# Designing a minibinder for a bacterial DUF2442 protein

The target is a DUF2442 domain-containing protein from bacteria.

Target sequence: MPSLQNRVPEPKDVSFDEDSFWVHLSDGRTIGVPLAWFPRLLDASPAQREDFFLSPSGIHWDAVDEDISVEGLLMGFADRVRRPADAA

Starting binder sequence: SLTLKEILEKVKELFKENQKSKEGFEIFVEELVEELGFEVEEIEEDEEEGVITATLFLENEGEQIIVIINLFYDEETKEAPGMIEIDDLNQ

Every structure and outcome here is a computed prediction, with nothing measured in the lab.

## A binder loop and the neighboring strands

Trial 1. What happens when the binder's Gln19, a loop residue with no lasting contact with the target, changes to Met?

Result: The design ranks better and becomes the running best. Met19 finds no steady partner either, while binder Lys20 eases away from target Asp19 and binder Met83 from target Ile31. These contacts do not explain the gain.

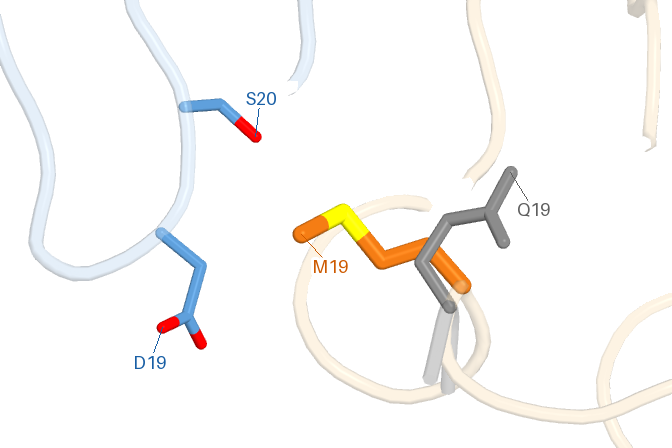
Binder Gln19 to Met, with the old side chain in gray, the new one in orange, and target Asp19 and Ser20 in blue. These views use one predicted model apiece and draw its polar contacts as dashes; a bond that most other predictions lack is treated as absent in the text.

Trial 2. On binder strand 4, Glu85 lies against target Arg29, Ile31 and Phe77 and forms a salt bridge with the arginine. What does Glu85 to Met do?

Result: The modelled interface improves, and Met85 is carried forward. It keeps Arg29 and Phe77 but gives up Ile31 and the salt bridge, while binder Pro81 gains contact with target Trp37. A flexible, nonpolar side chain may suit the aromatic ring and the arginine's hydrocarbon stem better than a charge that is costly to bury.

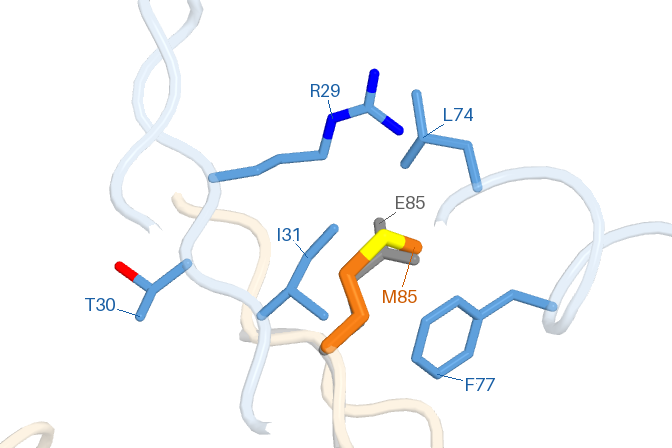
Glu85 to Met, with target Arg29, Thr30, Ile31, Leu74 and Phe77.

Trial 3. In the running best, Asn70 on binder strand 3 hydrogen bonds to the backbone of target Gly76. How does Asn70 to Ile fare?

Result: The ranking is about the same, so Asn70 stays. Isoleucine cannot make that hydrogen bond and rests against target Phe77 instead, perhaps an even trade.

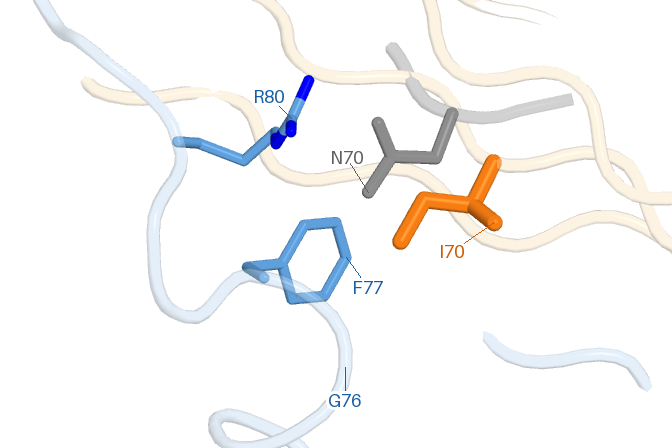
Asn70 to Ile, with target Gly76, Phe77 and Arg80.

Trial 4. Binder Met85 reaches from strand 4 to target Arg29 and Phe77. What follows from Met85 to Thr?

Result: The substitution is predicted to destabilize the complex severely and is dropped. Thr85 only grazes target Arg29 and Thr30 and loses Phe77, although binder Phe72 picks up target Arg80. Threonine generally suits strands, but it seems too short for a surface that both glutamate and methionine can reach.

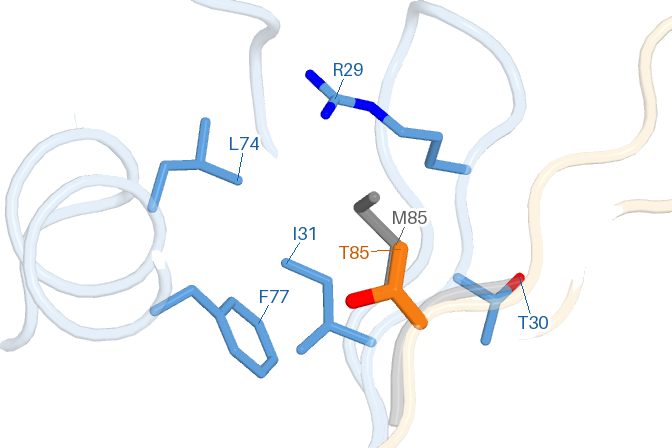
Met85 to Thr, with target Arg29, Thr30, Ile31, Leu74 and Phe77.

## The rim near target Asp19 and Arg80

Trial 5. Lys20, in a binder loop, now just brushes target Asp19. What is the effect of Lys20 to Phe?

Result: The design ranks worse, and Lys20 is retained. Phe20 has no consistent target contact, though binder Met85 gains one with target Leu74. The substitution may remove a loose attraction to the negative aspartate while leaving a hydrophobic ring without a partner.

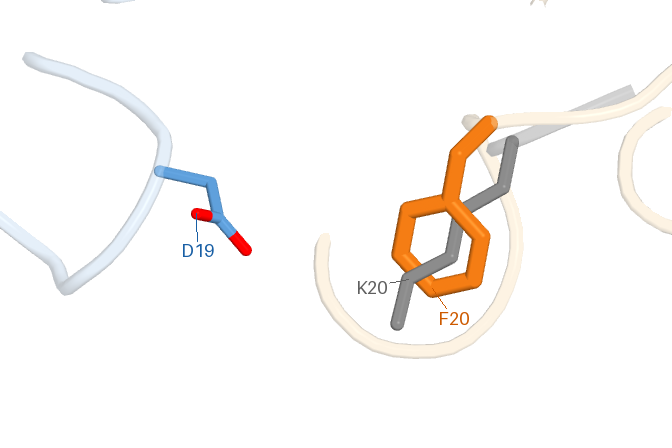
Lys20 to Phe, with target Asp19.

Trial 6. Thr53 on binder strand 2 sits against target Arg80. Does Thr53 to Trp make a difference?

Result: The modelled interface is about as good as before, and Thr53 remains. Trp53 also meets Arg80, while binder Met83 and Met85 gain target Gly76 and Ile31, respectively. Aromatic rings can pair well with arginine, but this arginine belongs to a loop and may be too mobile to reward a larger partner.

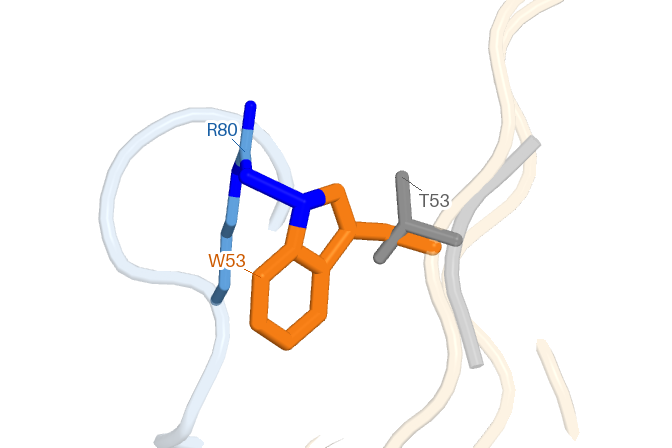
Thr53 to Trp, with target Arg80.

## The strand pairing and its surroundings

Trial 7. Gly82 on binder strand 4 makes only glancing contact with target Gly32 and Pro34. What comes of Gly82 to Ile?

Result: The substitution is predicted to be harmless but is not adopted. Ile82 merely skims Pro34, so the added bulk finds little to hold. Binder Met19 comes to lie against target Asp19, Ser20 and Pro34, with no net benefit.

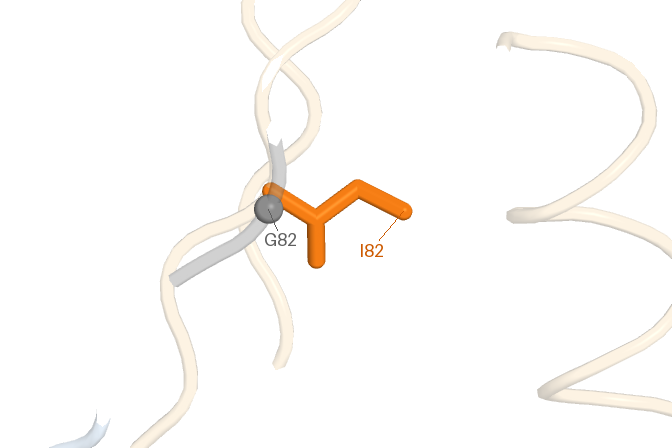
Gly82 to Ile, with no target residue near enough to draw.

Trial 8. Ile84, also on binder strand 4, nestles against target Trp22 and Gly32, and its backbone hydrogen bonds to that of Gly32. How does the complex respond to Ile84 to Leu?

Result: The modelled interface deteriorates sharply, so Ile84 stays. Leu84 preserves the hydrogen bond and the Trp22 contact but loses the close fit against Gly32. Isoleucine branches at the carbon next to the backbone, whereas leucine branches farther out. The closer branch probably both steadies the strand and fills the space over the glycine.

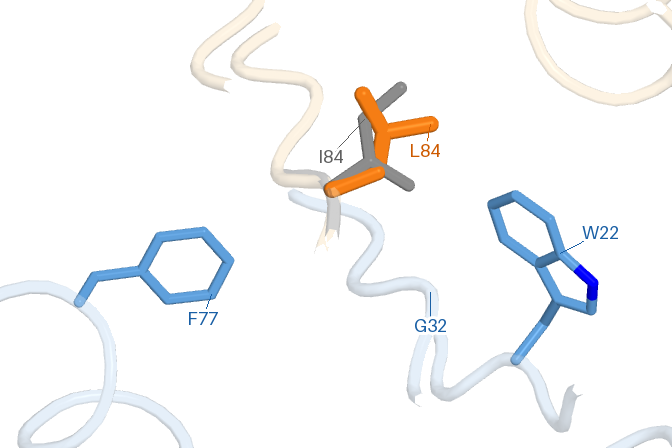
Ile84 to Leu, with target Trp22, Gly32 and Phe77.

Trial 9. Glu44 on binder strand 1 has no regular partner on the target. What does removing its charge, with Glu44 to Gln, do?

Result: The ranking hardly moves, and Glu44 is kept. Gln44 likewise makes no lasting contact, suggesting that this charge matters little to the interface.

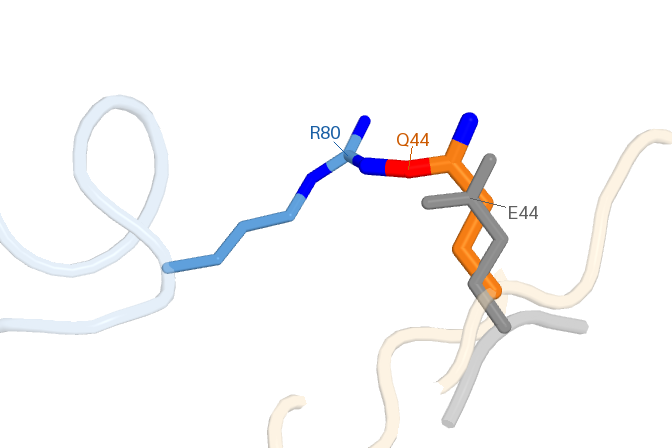
Glu44 to Gln, with target Arg80.

Trial 10. Binder Gly82 still sits on strand 4, just within reach of target Gly32 and Pro34. What about Gly82 to Ala?

Result: This is predicted to stabilize the complex, and Ala82 joins Met19 and Met85 in the running best. It makes the same faint contacts as glycine, so the cause may lie within the binder. A methyl group restricts backbone motion and could help hold the strand in position, whereas isoleucine's greater bulk may cancel that advantage.

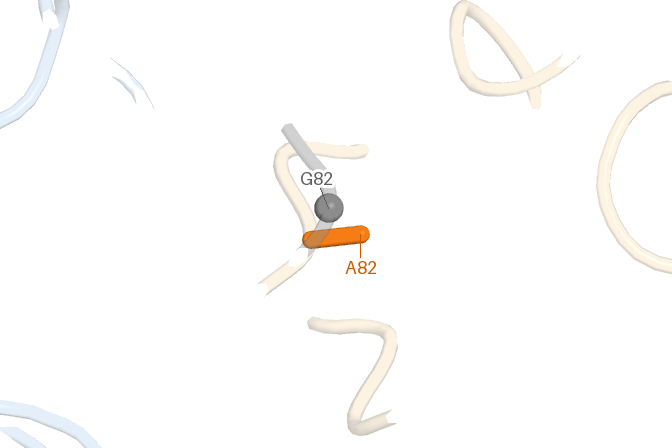
Gly82 to Ala, with no target residue close enough to show.

Trial 11. In the binder loop leading into strand 4, Pro81 rests on target Pro34 and Trp37. How does Pro81 to Asn compare?

Result: It ranks about level, and Pro81 stays. Asn81 touches the same residues, which suggests that the proline ring is not essential. Elsewhere, binder Glu44 forms a salt bridge with target Arg80 and binder Phe72 meets target Arg82, without lifting the design.

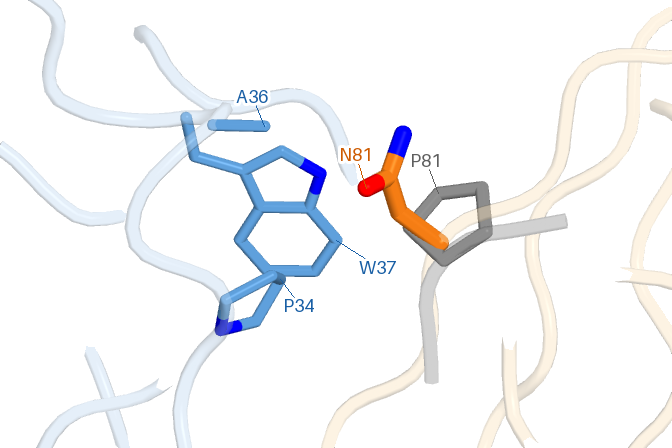
Pro81 to Asn, with target Pro34, Ala36 and Trp37.

Trial 12. Glu42 on binder strand 1 makes no persistent contact with the target. Does Glu42 to Ser matter?

Result: The prediction is essentially unchanged, as is the running best. Ser42 does not engage the target either, which probably accounts for the indifference.

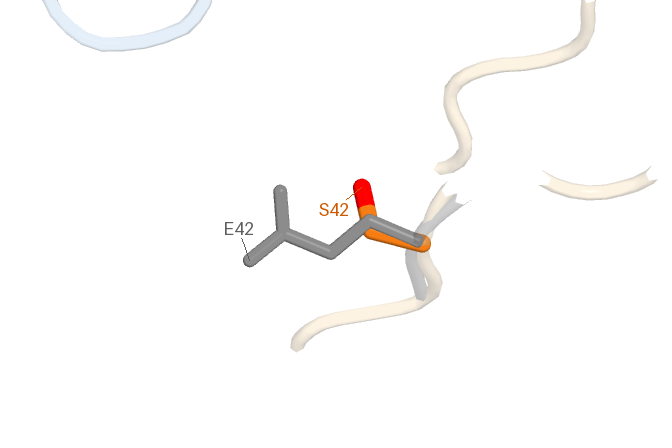
Glu42 to Ser, with the old binder superimposed on the new pose and no target residue near enough to draw.

Trial 13. Ala82 on binder strand 4 lightly touches target Gly32 and Pro34. What happens with Ala82 to Tyr?

Result: The substitution is predicted to be very harmful, and Ala82 is retained. Tyr82 manages only a slight contact with Pro34, while binder Lys16 gains a salt bridge to target Asp17. The contacts do not account for so large a drop, but the big ring may be hard to accommodate without disturbing the strand.

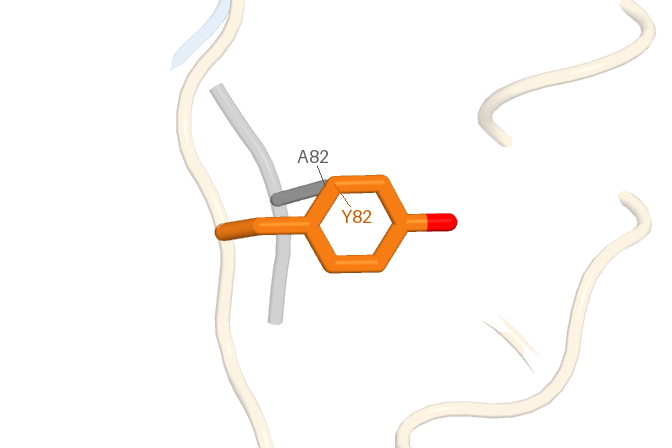
Ala82 to Tyr, with no target residue within drawing range.

## The surface around target Trp22

Trial 14. Lys16 on binder helix 1 has only a marginal contact with target Asp17. What does Lys16 to Asn bring?

Result: The design ranks much as before, so Lys16 remains. Asn16 hydrogen bonds to Asp17, which may simply replace a loose charge attraction with a polar interaction of similar worth.

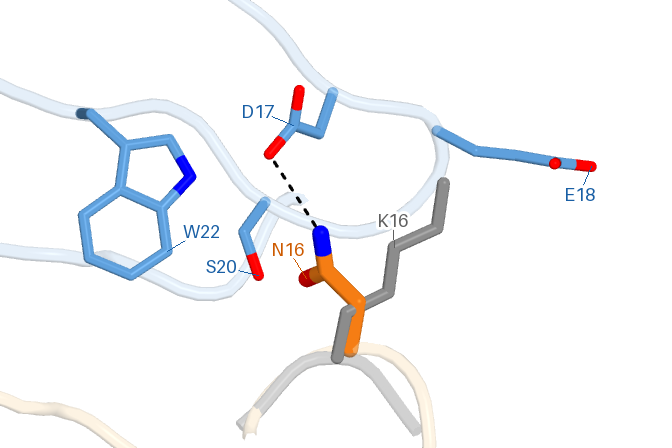
Lys16 to Asn, with target Asp17, Glu18, Ser20 and Trp22.

Trial 15. On strand 4, binder Ile84 fits against target Trp22 and Gly32 and shares a backbone hydrogen bond with the glycine. How does Ile84 to Tyr turn out?

Result: It ranks far worse and is discarded. Tyr84 keeps Trp22 and the hydrogen bond but, like leucine, loses the snug contact with Gly32. Binder Met83 also loses target Leu73. A salt bridge from binder Lys16 to target Asp17 and contacts from binder Met19 to target Asp19 and Ser20 do not compensate. Shape at the paired strands seems to count for more than additions at the rim.

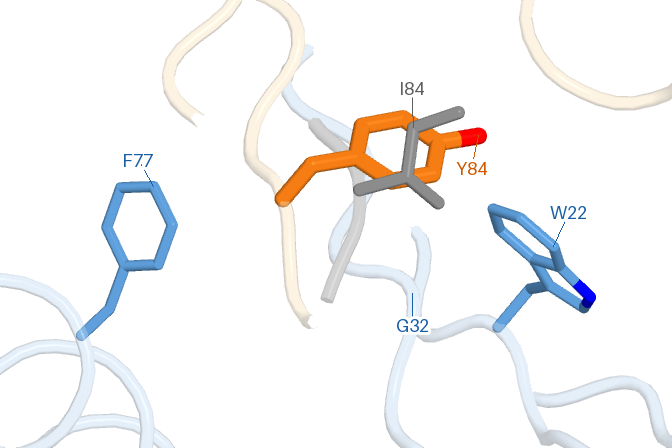
Ile84 to Tyr, with target Trp22, Gly32 and Phe77.

Trial 16. With Ala82 now nearby on the strand, binder Ile84 has the same contacts with target Trp22 and Gly32 as earlier. What does Ile84 to Leu do in this setting?

Result: The modelled interface deteriorates again, though less steeply, and Ile84 stays. Leu84 once more retains Trp22 and the backbone hydrogen bond without fitting against Gly32. The repeat supports the idea that branching matters here, since the two side chains have identical atoms.

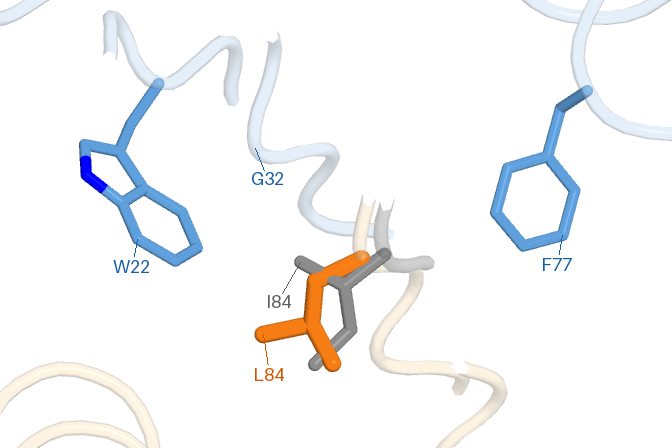
Ile84 to Leu, shown with target Trp22, Gly32 and Phe77.

Trial 17. Lys12 on binder helix 1 lies along target Trp22. What is the effect of Lys12 to Arg?

Result: The substitution is predicted to be harmless but no improvement, so Lys12 is kept. Arg12 holds on to Trp22 and adds a hydrogen bond to target Ser15 and a salt bridge with target Asp17. Competition from water may leave these polar links with little net value.

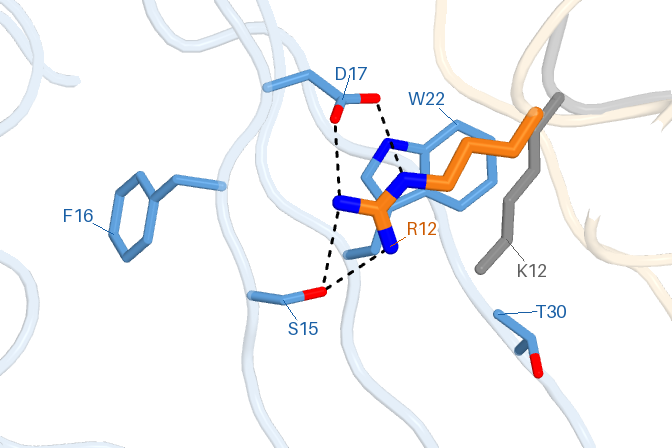
Lys12 to Arg, with target Ser15, Phe16, Asp17, Trp22 and Thr30.

## The whole interface

The overall best design combines Gln19 to Met, Gly82 to Ala and Glu85 to Met. It ranks far better than the start, and its interface is predicted with confidence.

Final binder sequence: SLTLKEILEKVKELFKENMKSKEGFEIFVEELVEELGFEVEEIEEDEEEGVITATLFLENEGEQIIVIINLFYDEETKEAPAMIMIDDLNQ

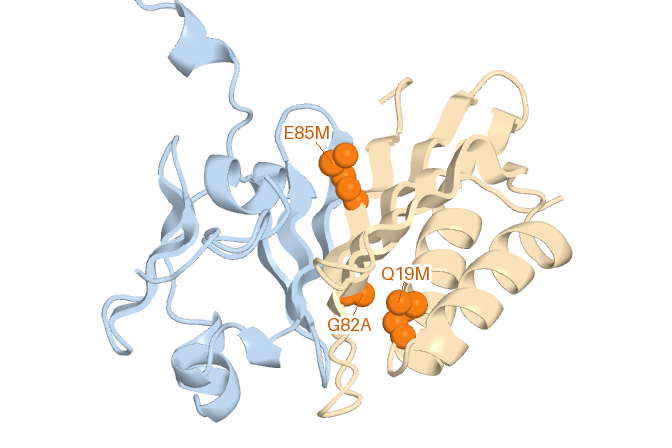
The final complex, with the target in pale blue, the binder in pale orange, and side chains that differ from the start as orange spheres.

The predictions favor a binder that pairs a strand with the target's own, through backbone hydrogen bonds from binder Ile84 to target Gly32 and from binder Ile86 to target Thr30. Largely nonpolar contacts surround this pairing. Binder Lys12, Phe15 and Ile84 cover target Trp22, while binder Phe72, Pro81 and Met83 gather around target Trp37. Met83 also reaches target Leu73 and Phe77, and binder Met85 and Asp87 lie against target Arg29. Binder positions 15, 72, 83, 86 and 87 are never varied, so their preferences remain untested.

The clearest preferences lie on binder strand 4. Position 84 favors isoleucine over leucine or tyrosine. Position 85 does best with long, nonpolar methionine, and short threonine is one to avoid. Position 82 favors small alanine, with glycine and isoleucine behind it and tyrosine strongly disfavored.

In the binder loop near target Asp19, the predictions prefer methionine to glutamine at position 19, for reasons that are unclear, and lysine to phenylalanine at position 20. They give little reward for extra hydrogen bonds and salt bridges at the rim, and favor preserving the close fit along the paired strands.